The target is an ENTH domain-containing protein from Rhabditida: MDREAFVKGQLEAVHKALTKYEVPLKPKHARRLIVGTHTERSSAVFWNAVNRIQLEKNPVMTWKFCHLLHKLIRDGHRRVPEESHRFISRIKQLGQFWKHLNTSGYGICNETYSKLLVDRLEFHRKVISFLIRDQTINLWLF

The starting design is an 83-residue minibinder: SISFAEVLVKVLKKFAKEPRDNLLVLLLYVSKIYAEKNGLEFDEEKFEKAFDEYSKKYDLSKASDEEFSEFAKFLEDFVKKLN

Modelled complex:
Amino acid sequence: MDREAFVKGQLEAVHKALTKYEVPLKPKHARRLIVGTHTERSSAVFWNAVNRIQLEKNPVMTWKFCHLLHKLIRDGHRRVPEESHRFISRIKQLGQFWKHLNTSGYGICNETYSKLLVDRLEFHRKVISFLIRDQTINLWLF
Amino acid sequence: SISFAEVLVKVLKKFAKEPRDNLLVLLLYVSKIYAEKNGLEFDEEKFEKAFDEYSKKYDLSKASDEEFSEFAKFLEDFVKKLN
């Protein structure tokens, strides 16, 4: 598959996954994005697409983003958590934004889910620090 | 050199008191590295099911060194050949 077709398909999947409608995150679009991180060995296309979306416009879009990122951290390529660290501030802002705009309960849900994701990414950083600092594991990694 | 099972024992002992989801993410991370280095296919869903099923046998926050070693060996075998 050529690069242009791959990127186009991933962008399409992001937009179809992160909709405003009060329905669950669609599994087929999530799976396409998960597989995409393994194909590219990276989450760069995912983050580039997401960063162009105004998730603040709709609390359902923010919830679906949290759910999708949670799936990518678990099931995506092993580099997804480390590549997501640079976006922790963005994730925190999304959670705090919804705290004060709660009109349907999504504000509390988005705050809670965004905090879970930040905590998970910070835990992953602790893991990496432990692995690098342990002499025997470090040798195993490299 | 250190084996994958030995890495898993160190990781399990260090992070045994973490919530289930944190521990699973960590084990997925190191297992994906191992699989990639060895050209093995890796299935996150099957690994999660294996982790959940085996973890029912022990309270990992109170596990002995022998129980950590047993769990680590089980996960290593799962990734290698029983996958």
């Amino acid at each position: 598959m050529d690069r242009e077709a791959f990127v186009k398909g991933q962008l399409e999947a992001v937009h179809k996954a992160l909709t405003k409608y009060e329905v669950p995150l669609k599994p087929k679009h999530a799976r396409r994005l998960i597989v995409g991180t393994h194909t590219e060995r990276s989450s760069a296309v995912f983050w580039n697409a997401v960063n162009r979306i105004q998730l603040e416009k709709n609390p359902v879009m923010t919830w679906k983003f949290c759910h999708l990122l949670h799936k990518l951290i678990r099931d995506g390529h092993r580099r997804v958590p480390e590549e997501s660290h640079r976006f922790i501030s963005r994730i925190k802002q999304l959670g705090q934004f919804w705290k004060h705009l709660n009109t349907s309960g999504y504000g509390i849900c988005n705050e809670t889910y965004s905090k879970l994701l930040v905590d998970r990414l910070e835990f992953h950083r602790k893991v990496i620090s432990f692995l690098i600092r342990d002499q025997t594991i470090n040798l195993w990694l490299f | 050199s250190i084996s994958f099972a030995e890495v898993l024992v160190k990781v399990l002992k260090k992070f045994a008191k973490e919530p289930r989801d944190n521990l699973l993410v960590l084990l997925l991370y190191v297992s994906k590295i191992y699989a990639e280095k060895n050209g093995l296919e890796f299935d996150e869903e099957k690994f999660e099911k294996a982790f959940d099923e085996y973890s029912k046998k022990y309270d990992l926050s109170k596990a002995s060194d022998e129980e950590f070693s047993e769990f680590a060996k089980f996960l290593e075998d799962f990734v290698k050949k029983l996958n």

Nothing here is measured in the laboratory; all structures and binding outcomes are computational predictions.

Step 1. With K32S in place, the binder is predicted to underperform the starting design. Lys32, in the binder's second helix, hydrogen-bonds to the backbone of target Arg74 and Gly76 and rests against target Arg78. Serine, presumably too short to reach, keeps no stable contact. Binder Tyr29 also loses touch with target His124, and binder Glu44 with target Asp75. The starting design remains the incumbent, the best design so far and the base for each new swap.

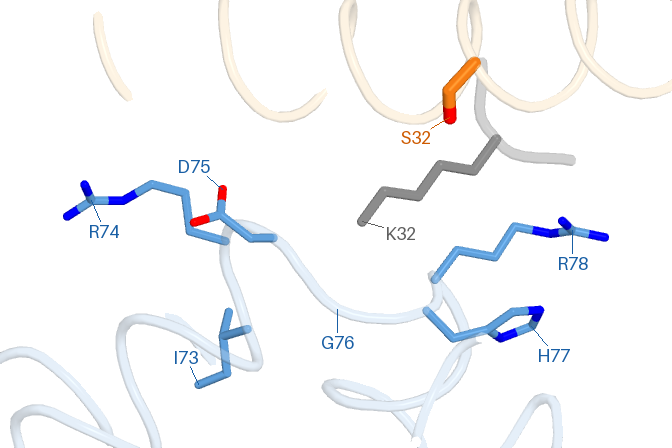
K32S beside target residues Ile73 to Arg78, with the old side chain in gray, the new one in orange and the target's residues in blue. In every panel, a dashed line is a polar contact in that particular model; the text goes by what most predictions agree on, which may be fewer bonds.

Step 2. In the model, the L28M variant seems to bind the target more strongly than the incumbent. Leu28, in binder helix 2, only grazes target Arg74, whereas methionine settles against it. The longer, unbranched side chain probably reaches the arginine more easily. L28M is carried forward.

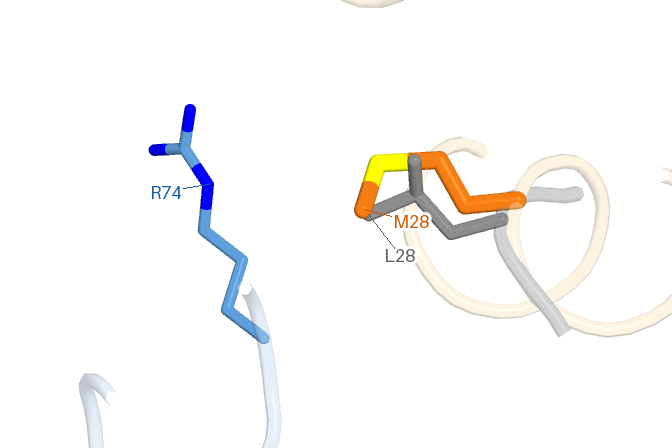
L28M beside target Arg74.

Step 3. The V7S variant is predicted to be a far weaker binder than the incumbent. Val7, in binder helix 1, sits against target Ile137 and Trp140, and with serine there the binder cannot be placed reliably. A small polar group is likely a poor cover for two hydrophobic side chains. Val7 stays.

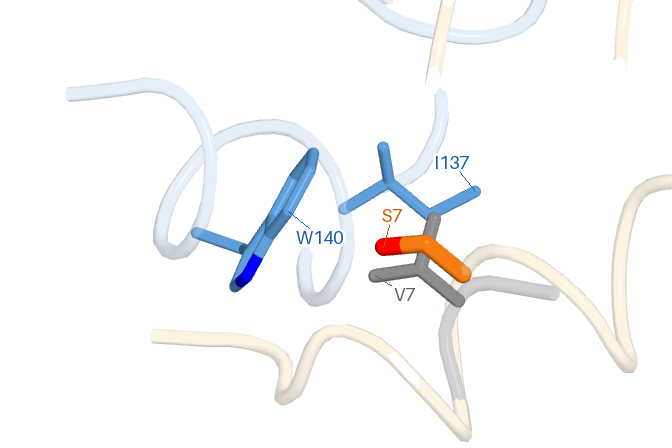
V7S laid onto the earlier design's pose, with target Ile137 and Trp140.

Step 4. After K32R, the complex is expected to form about as readily as before. Arginine only brushes target Arg74, Asp75, Gly76 and Arg78, without the backbone hydrogen bonds of binder Lys32. Since it still fares better than serine, a long, positive side chain may matter more here than those particular bonds. The incumbent keeps its lysine.

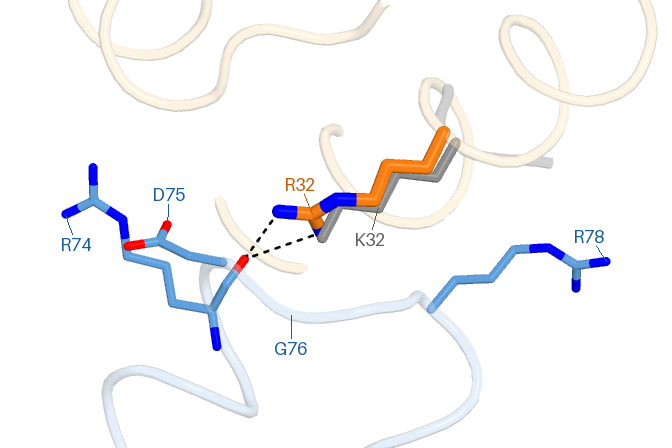
K32R with target Arg74, Asp75, Gly76 and Arg78.

Step 5. K37L pushes predicted binding sharply downward. Lys37, in binder helix 2, donates a hydrogen bond to the backbone of target Trp140. A leucine side chain has no donor, and the variant has no dependable binding arrangement, which suggests that this polar link helps hold the helix in place. The swap is discarded.

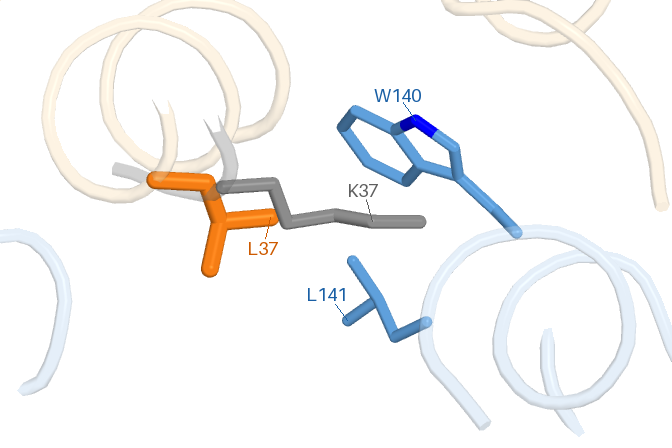
K37L with target Trp140 and Leu141.

Step 6. With K14M in place, the binder is computed to fall far short of the incumbent. Lys14, in binder helix 1, lies against target Phe130. Methionine might seem a natural partner for an aromatic ring, yet the binder's position becomes uncertain. The lost charge may matter, but the contact alone does not explain the result. Lys14 is retained.

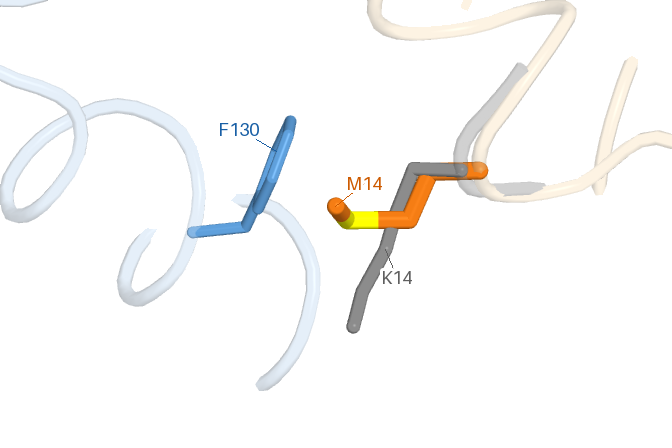
K14M laid onto the earlier design's pose, with target Phe130.

Step 7. It seems from the prediction that the L26R variant binds much less strongly than the incumbent. Leu26, in binder helix 2, meets target Phe123 and Val127. With arginine, no convincing complex emerges, probably because a large charged group is costly to bury against this nonpolar patch. The incumbent stands.

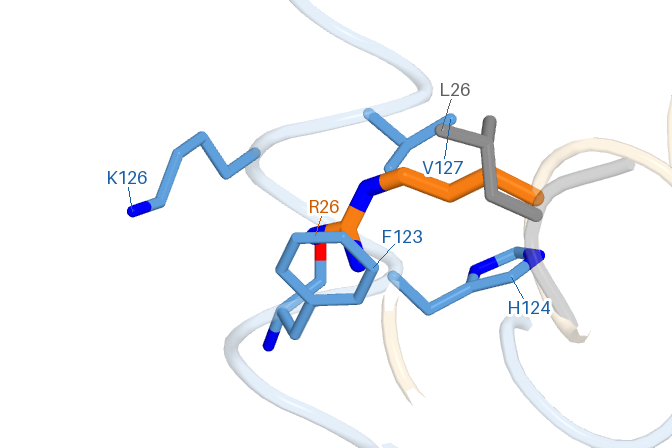
L26R laid onto the earlier design's pose, with target Phe123, His124, Lys126 and Val127.

Step 8. The E36Q variant is modelled as a much weaker binder than the incumbent. Glu36, in binder helix 2, forms salt bridges with target Arg41 and Arg78. Glutamine holds no lasting contact, and the loss spreads: binder Lys32 lets go of target Gly76 and Arg78, and binder Glu44 of target Asp75. Because the two side chains are nearly alike in shape, the negative charge is the likely requirement. Glu36 stays.

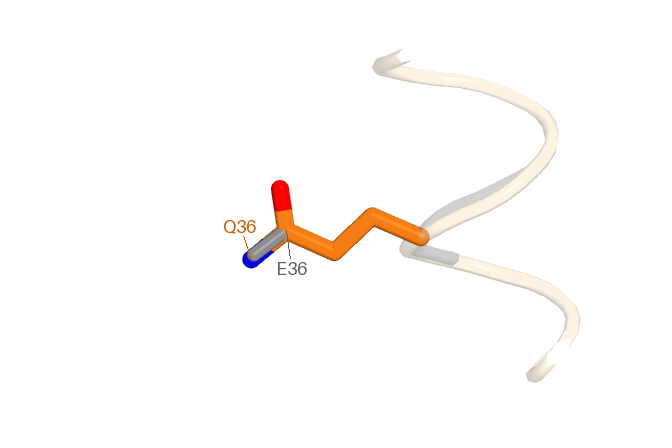
E36Q with the old binder laid onto the new pose and no target residue close enough to draw.

Step 9. After M28K, the complex is expected to form far less readily. Binder Met28 rests on target Arg74, but lysine finds no steady partner, plausibly because it brings one positive charge toward another. Binder Lys37 gains a hydrogen bond to the backbone of target Leu141, while binder Glu44 parts from target Asp75. Length alone appears insufficient here, and Met28 is kept.

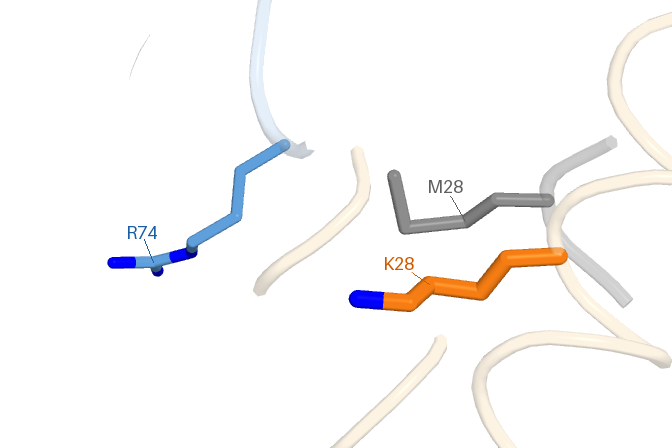
M28K beside target Arg74.

Step 10. L26I leaves predicted binding essentially where it is. Isoleucine at binder position 26 touches target Phe123 and Val127, just as leucine does. The patch seems indifferent to where a nonpolar side chain of this size branches. The swap is not adopted.

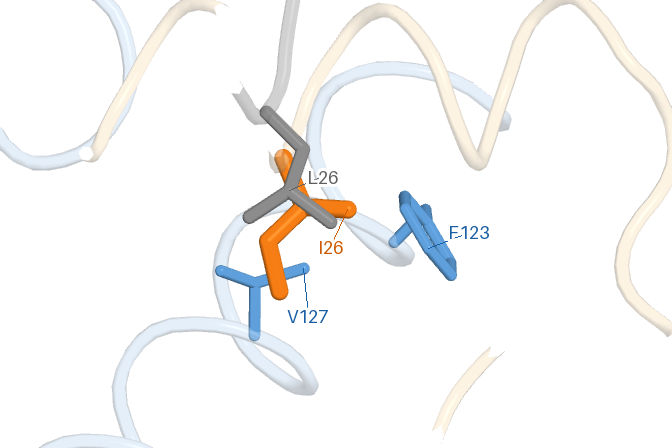
L26I with target Phe123 and Val127.

Step 11. With E18R in place, the binder is predicted to do far worse than the incumbent. Glu18 sits in a binder loop and leans on target Phe123. The arginine variant cannot be positioned with confidence. Reversing the charge near target Lys126 could be unfavorable, although Glu18 makes no modelled salt bridge to it. Glu18 remains.

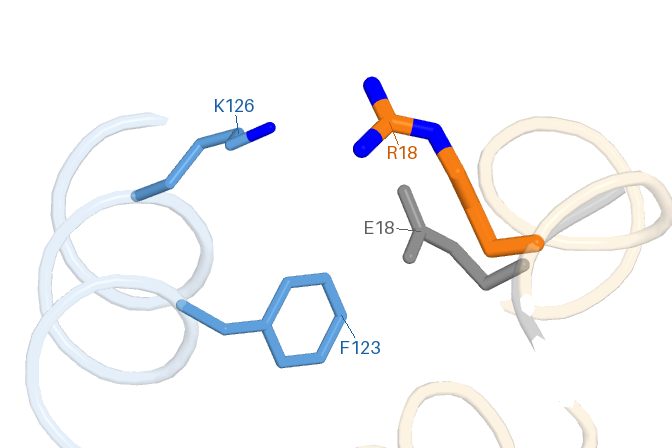
E18R laid onto the earlier design's pose, with target Phe123 and Lys126.

Step 12. In the model, the F15I variant seems to bind far less strongly than the incumbent. Phe15, in binder helix 1, spans target Phe123, Val127 and Phe130. With isoleucine the binder adopts a different pose, in which the new residue merely skims target Trp63 and His67. The smaller, branched side chain apparently cannot replace the ring as an anchor. The swap is dropped.

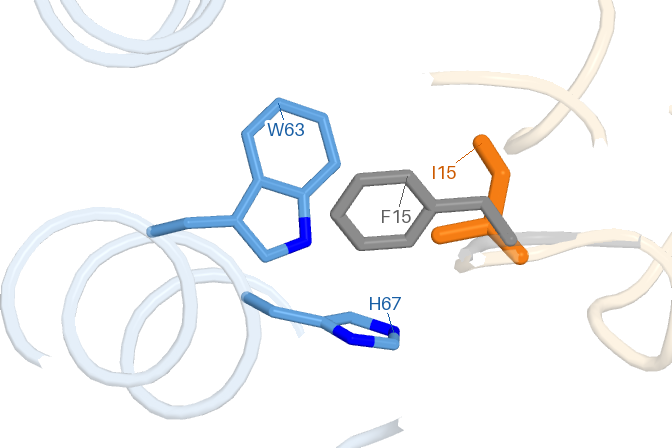
F15I with the old binder laid onto the new pose, beside target Trp63 and His67.

Step 13. The E18M variant is computed to be a far weaker binder than the incumbent. Methionine could in principle take over the contact between binder Glu18 and target Phe123, but no trustworthy pose results. With both a positive and a neutral replacement faring badly, the negative charge seems important, though the contacts do not show why. The incumbent is unchanged.

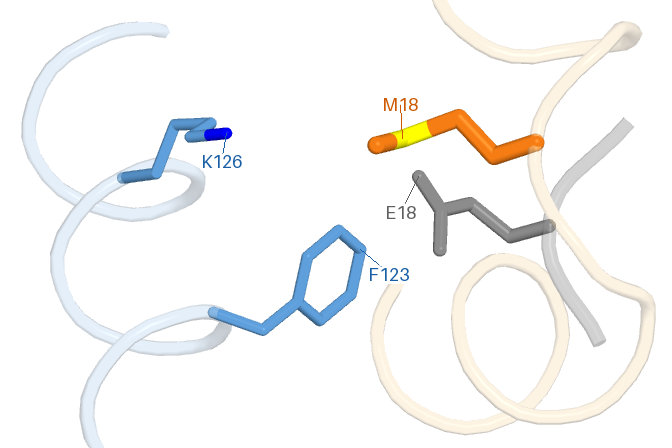
E18M with target Phe123 and Lys126.

Step 14. After F15Y, the complex is expected to form less readily. Tyrosine preserves the contacts of binder Phe15 with target Phe123, Val127 and Phe130, and binder Lys37 now touches target Leu141. Keeping the ring probably explains why the loss is milder than with isoleucine, while the added hydroxyl may sit poorly in nonpolar surroundings. Phe15 stays.

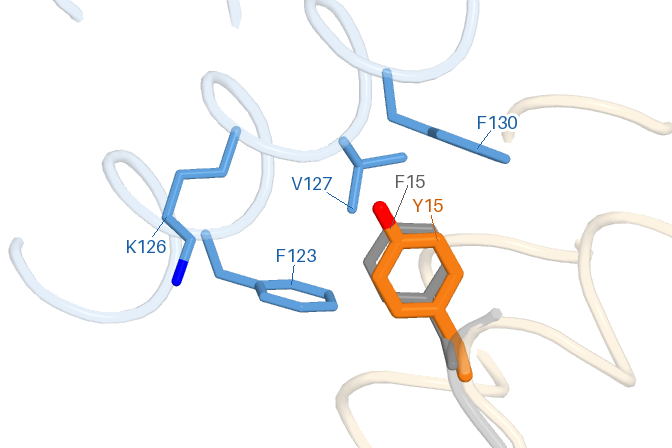
F15Y with target Phe123, Lys126, Val127 and Phe130.

Step 15. I33F drives predicted binding steeply downward. Ile33, in binder helix 2, fits against target Arg78, Trp140 and Leu141. Phenylalanine reaches the same residues, but binder Val30, about a turn away, separates from target Leu131. The ring may disturb neighboring packing while offering no new interaction in return. Ile33 is kept.

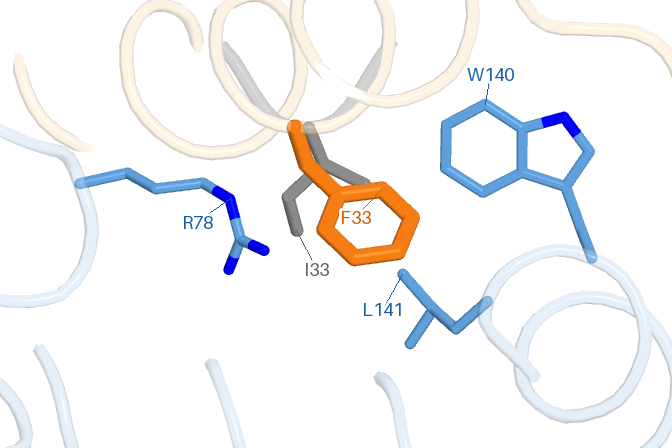
I33F with target Arg78, Trp140 and Leu141.

Step 16. With V25M in place, the binder is predicted to outbind the incumbent. Val25, in binder helix 2, touches only target Arg120, whereas methionine extends to target Pro81 and His124 as well. Binder Asp21 also regains a salt bridge with target Arg120 seen in the starting design. The longer side chain likely fills space that valine leaves open. V25M joins L28M in the incumbent.

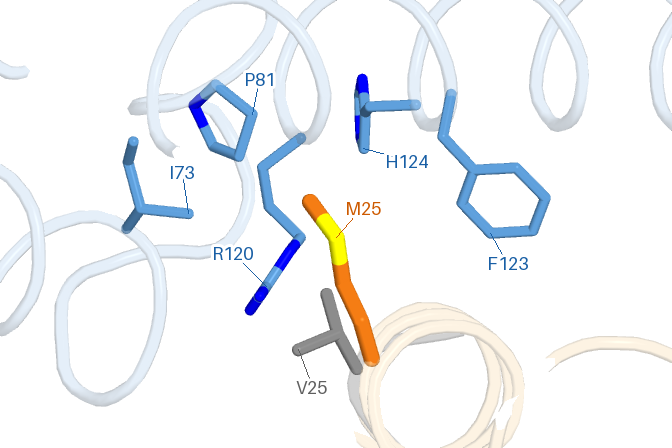
V25M with target Ile73, Pro81, Arg120, Phe123 and His124.

Step 17. It seems from the prediction that the K32Q variant binds less strongly than the incumbent. Glutamine still lies against target Arg78 but lacks the hydrogen bonds from binder Lys32 to the backbone of target Arg74 and Gly76. A close approach of like charges, binder Glu44 and target Asp75, also disappears without rescuing the variant. Together with the serine and arginine results, this points to a preference for positive charge. Lys32 stays.

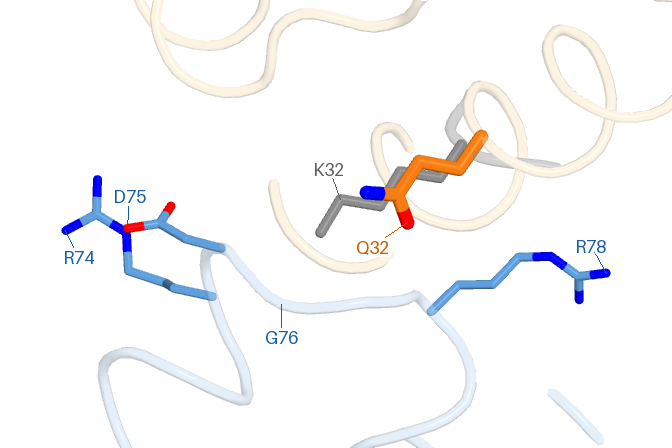
K32Q with target Arg74, Asp75, Gly76 and Arg78.

Step 18. The L26A variant is modelled as a stronger binder than the incumbent. Despite its size, alanine keeps leucine's contacts with target Phe123 and Val127, while the salt bridge from binder Asp21 to target Arg120 is lost. These contacts do not explain the gain. Given that isoleucine is tolerated and arginine is not, the site may need a nonpolar group but little bulk, at least beside binder Met25. L26A is carried forward.

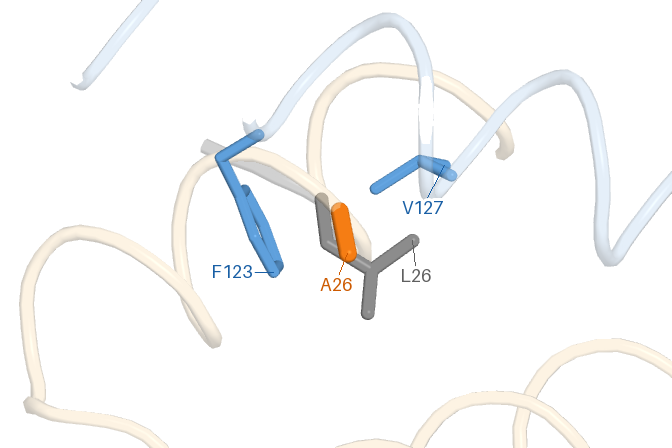
L26A with target Phe123 and Val127.

Step 19. After I33Y, the complex is expected to form about as readily as before. In this incumbent, binder Ile33 touches target Arg78 and Trp140. Tyrosine keeps both, reaches target Leu141 and hydrogen-bonds to its backbone. Binder Glu36 gains packing against target His77, while binder Ala26 loses target Phe123. The hydrogen bond may offset the cost of a ring, although phenylalanine is tested in a different background, so the comparison is imperfect. Ile33 remains.

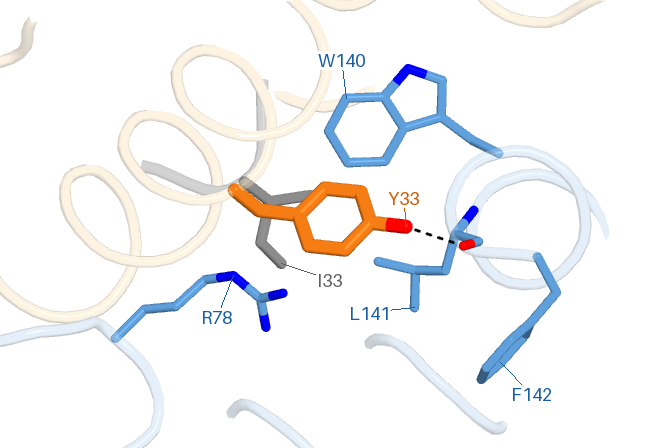
I33Y with target Arg78, Trp140, Leu141 and Phe142.

The best design overall is V25M/L26A/L28M. It has a confidently modelled interface and is predicted to bind far better than the starting design.

Its sequence is: SISFAEVLVKVLKKFAKEPRDNLLMALMYVSKIYAEKNGLEFDEEKFEKAFDEYSKKYDLSKASDEEFSEFAKFLEDFVKKLN

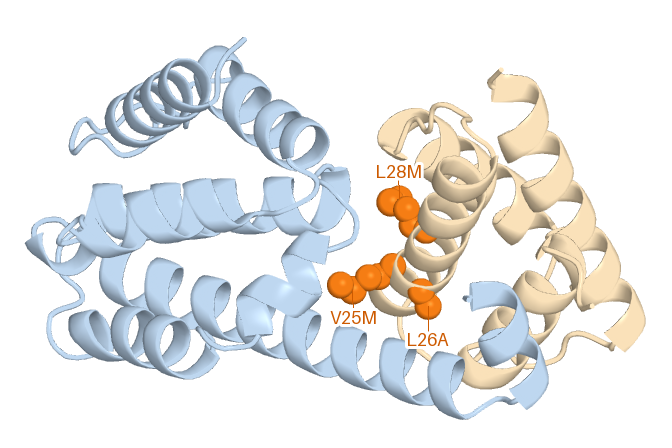
The whole final complex, with the target in pale blue, the binder in pale orange and the side chains of V25M/L26A/L28M as orange spheres.

Against this target, the predictions favor a binder that covers the hydrophobic surface with well-fitted nonpolar side chains. Binder position 15 does best with phenylalanine against target Phe123, Val127 and Phe130, and position 7 with a hydrophobic residue against target Ile137 and Trp140. Long, flexible, uncharged methionines suit binder positions 25 and 28, the former reaching target Pro81, Arg120 and His124 and the latter target Arg74. Between them, position 26 favors a nonpolar residue, with alanine the best tried. Position 33 accepts isoleucine or tyrosine. Binder Ile2, Phe4, Tyr29, Val30 and Tyr34 add further packing, though no swap tests them.

Around the target's arginine-bearing loops, the predictions favor a negative charge at binder position 36, facing target Arg41 and Arg78, and a long, positive side chain at position 32, near the backbone of target Arg74 and Gly76. They also favor keeping binder Lys37, which bonds to the backbone of target Trp140, and binder Lys14 and Glu18, whose importance exceeds what their contacts suggest. The swaps to avoid are those that put polar or charged groups at binder positions 7, 15, 26 or 28, remove the ring at 15, place phenylalanine at 33, or take away the existing charge at 14, 18, 32, 36 or 37.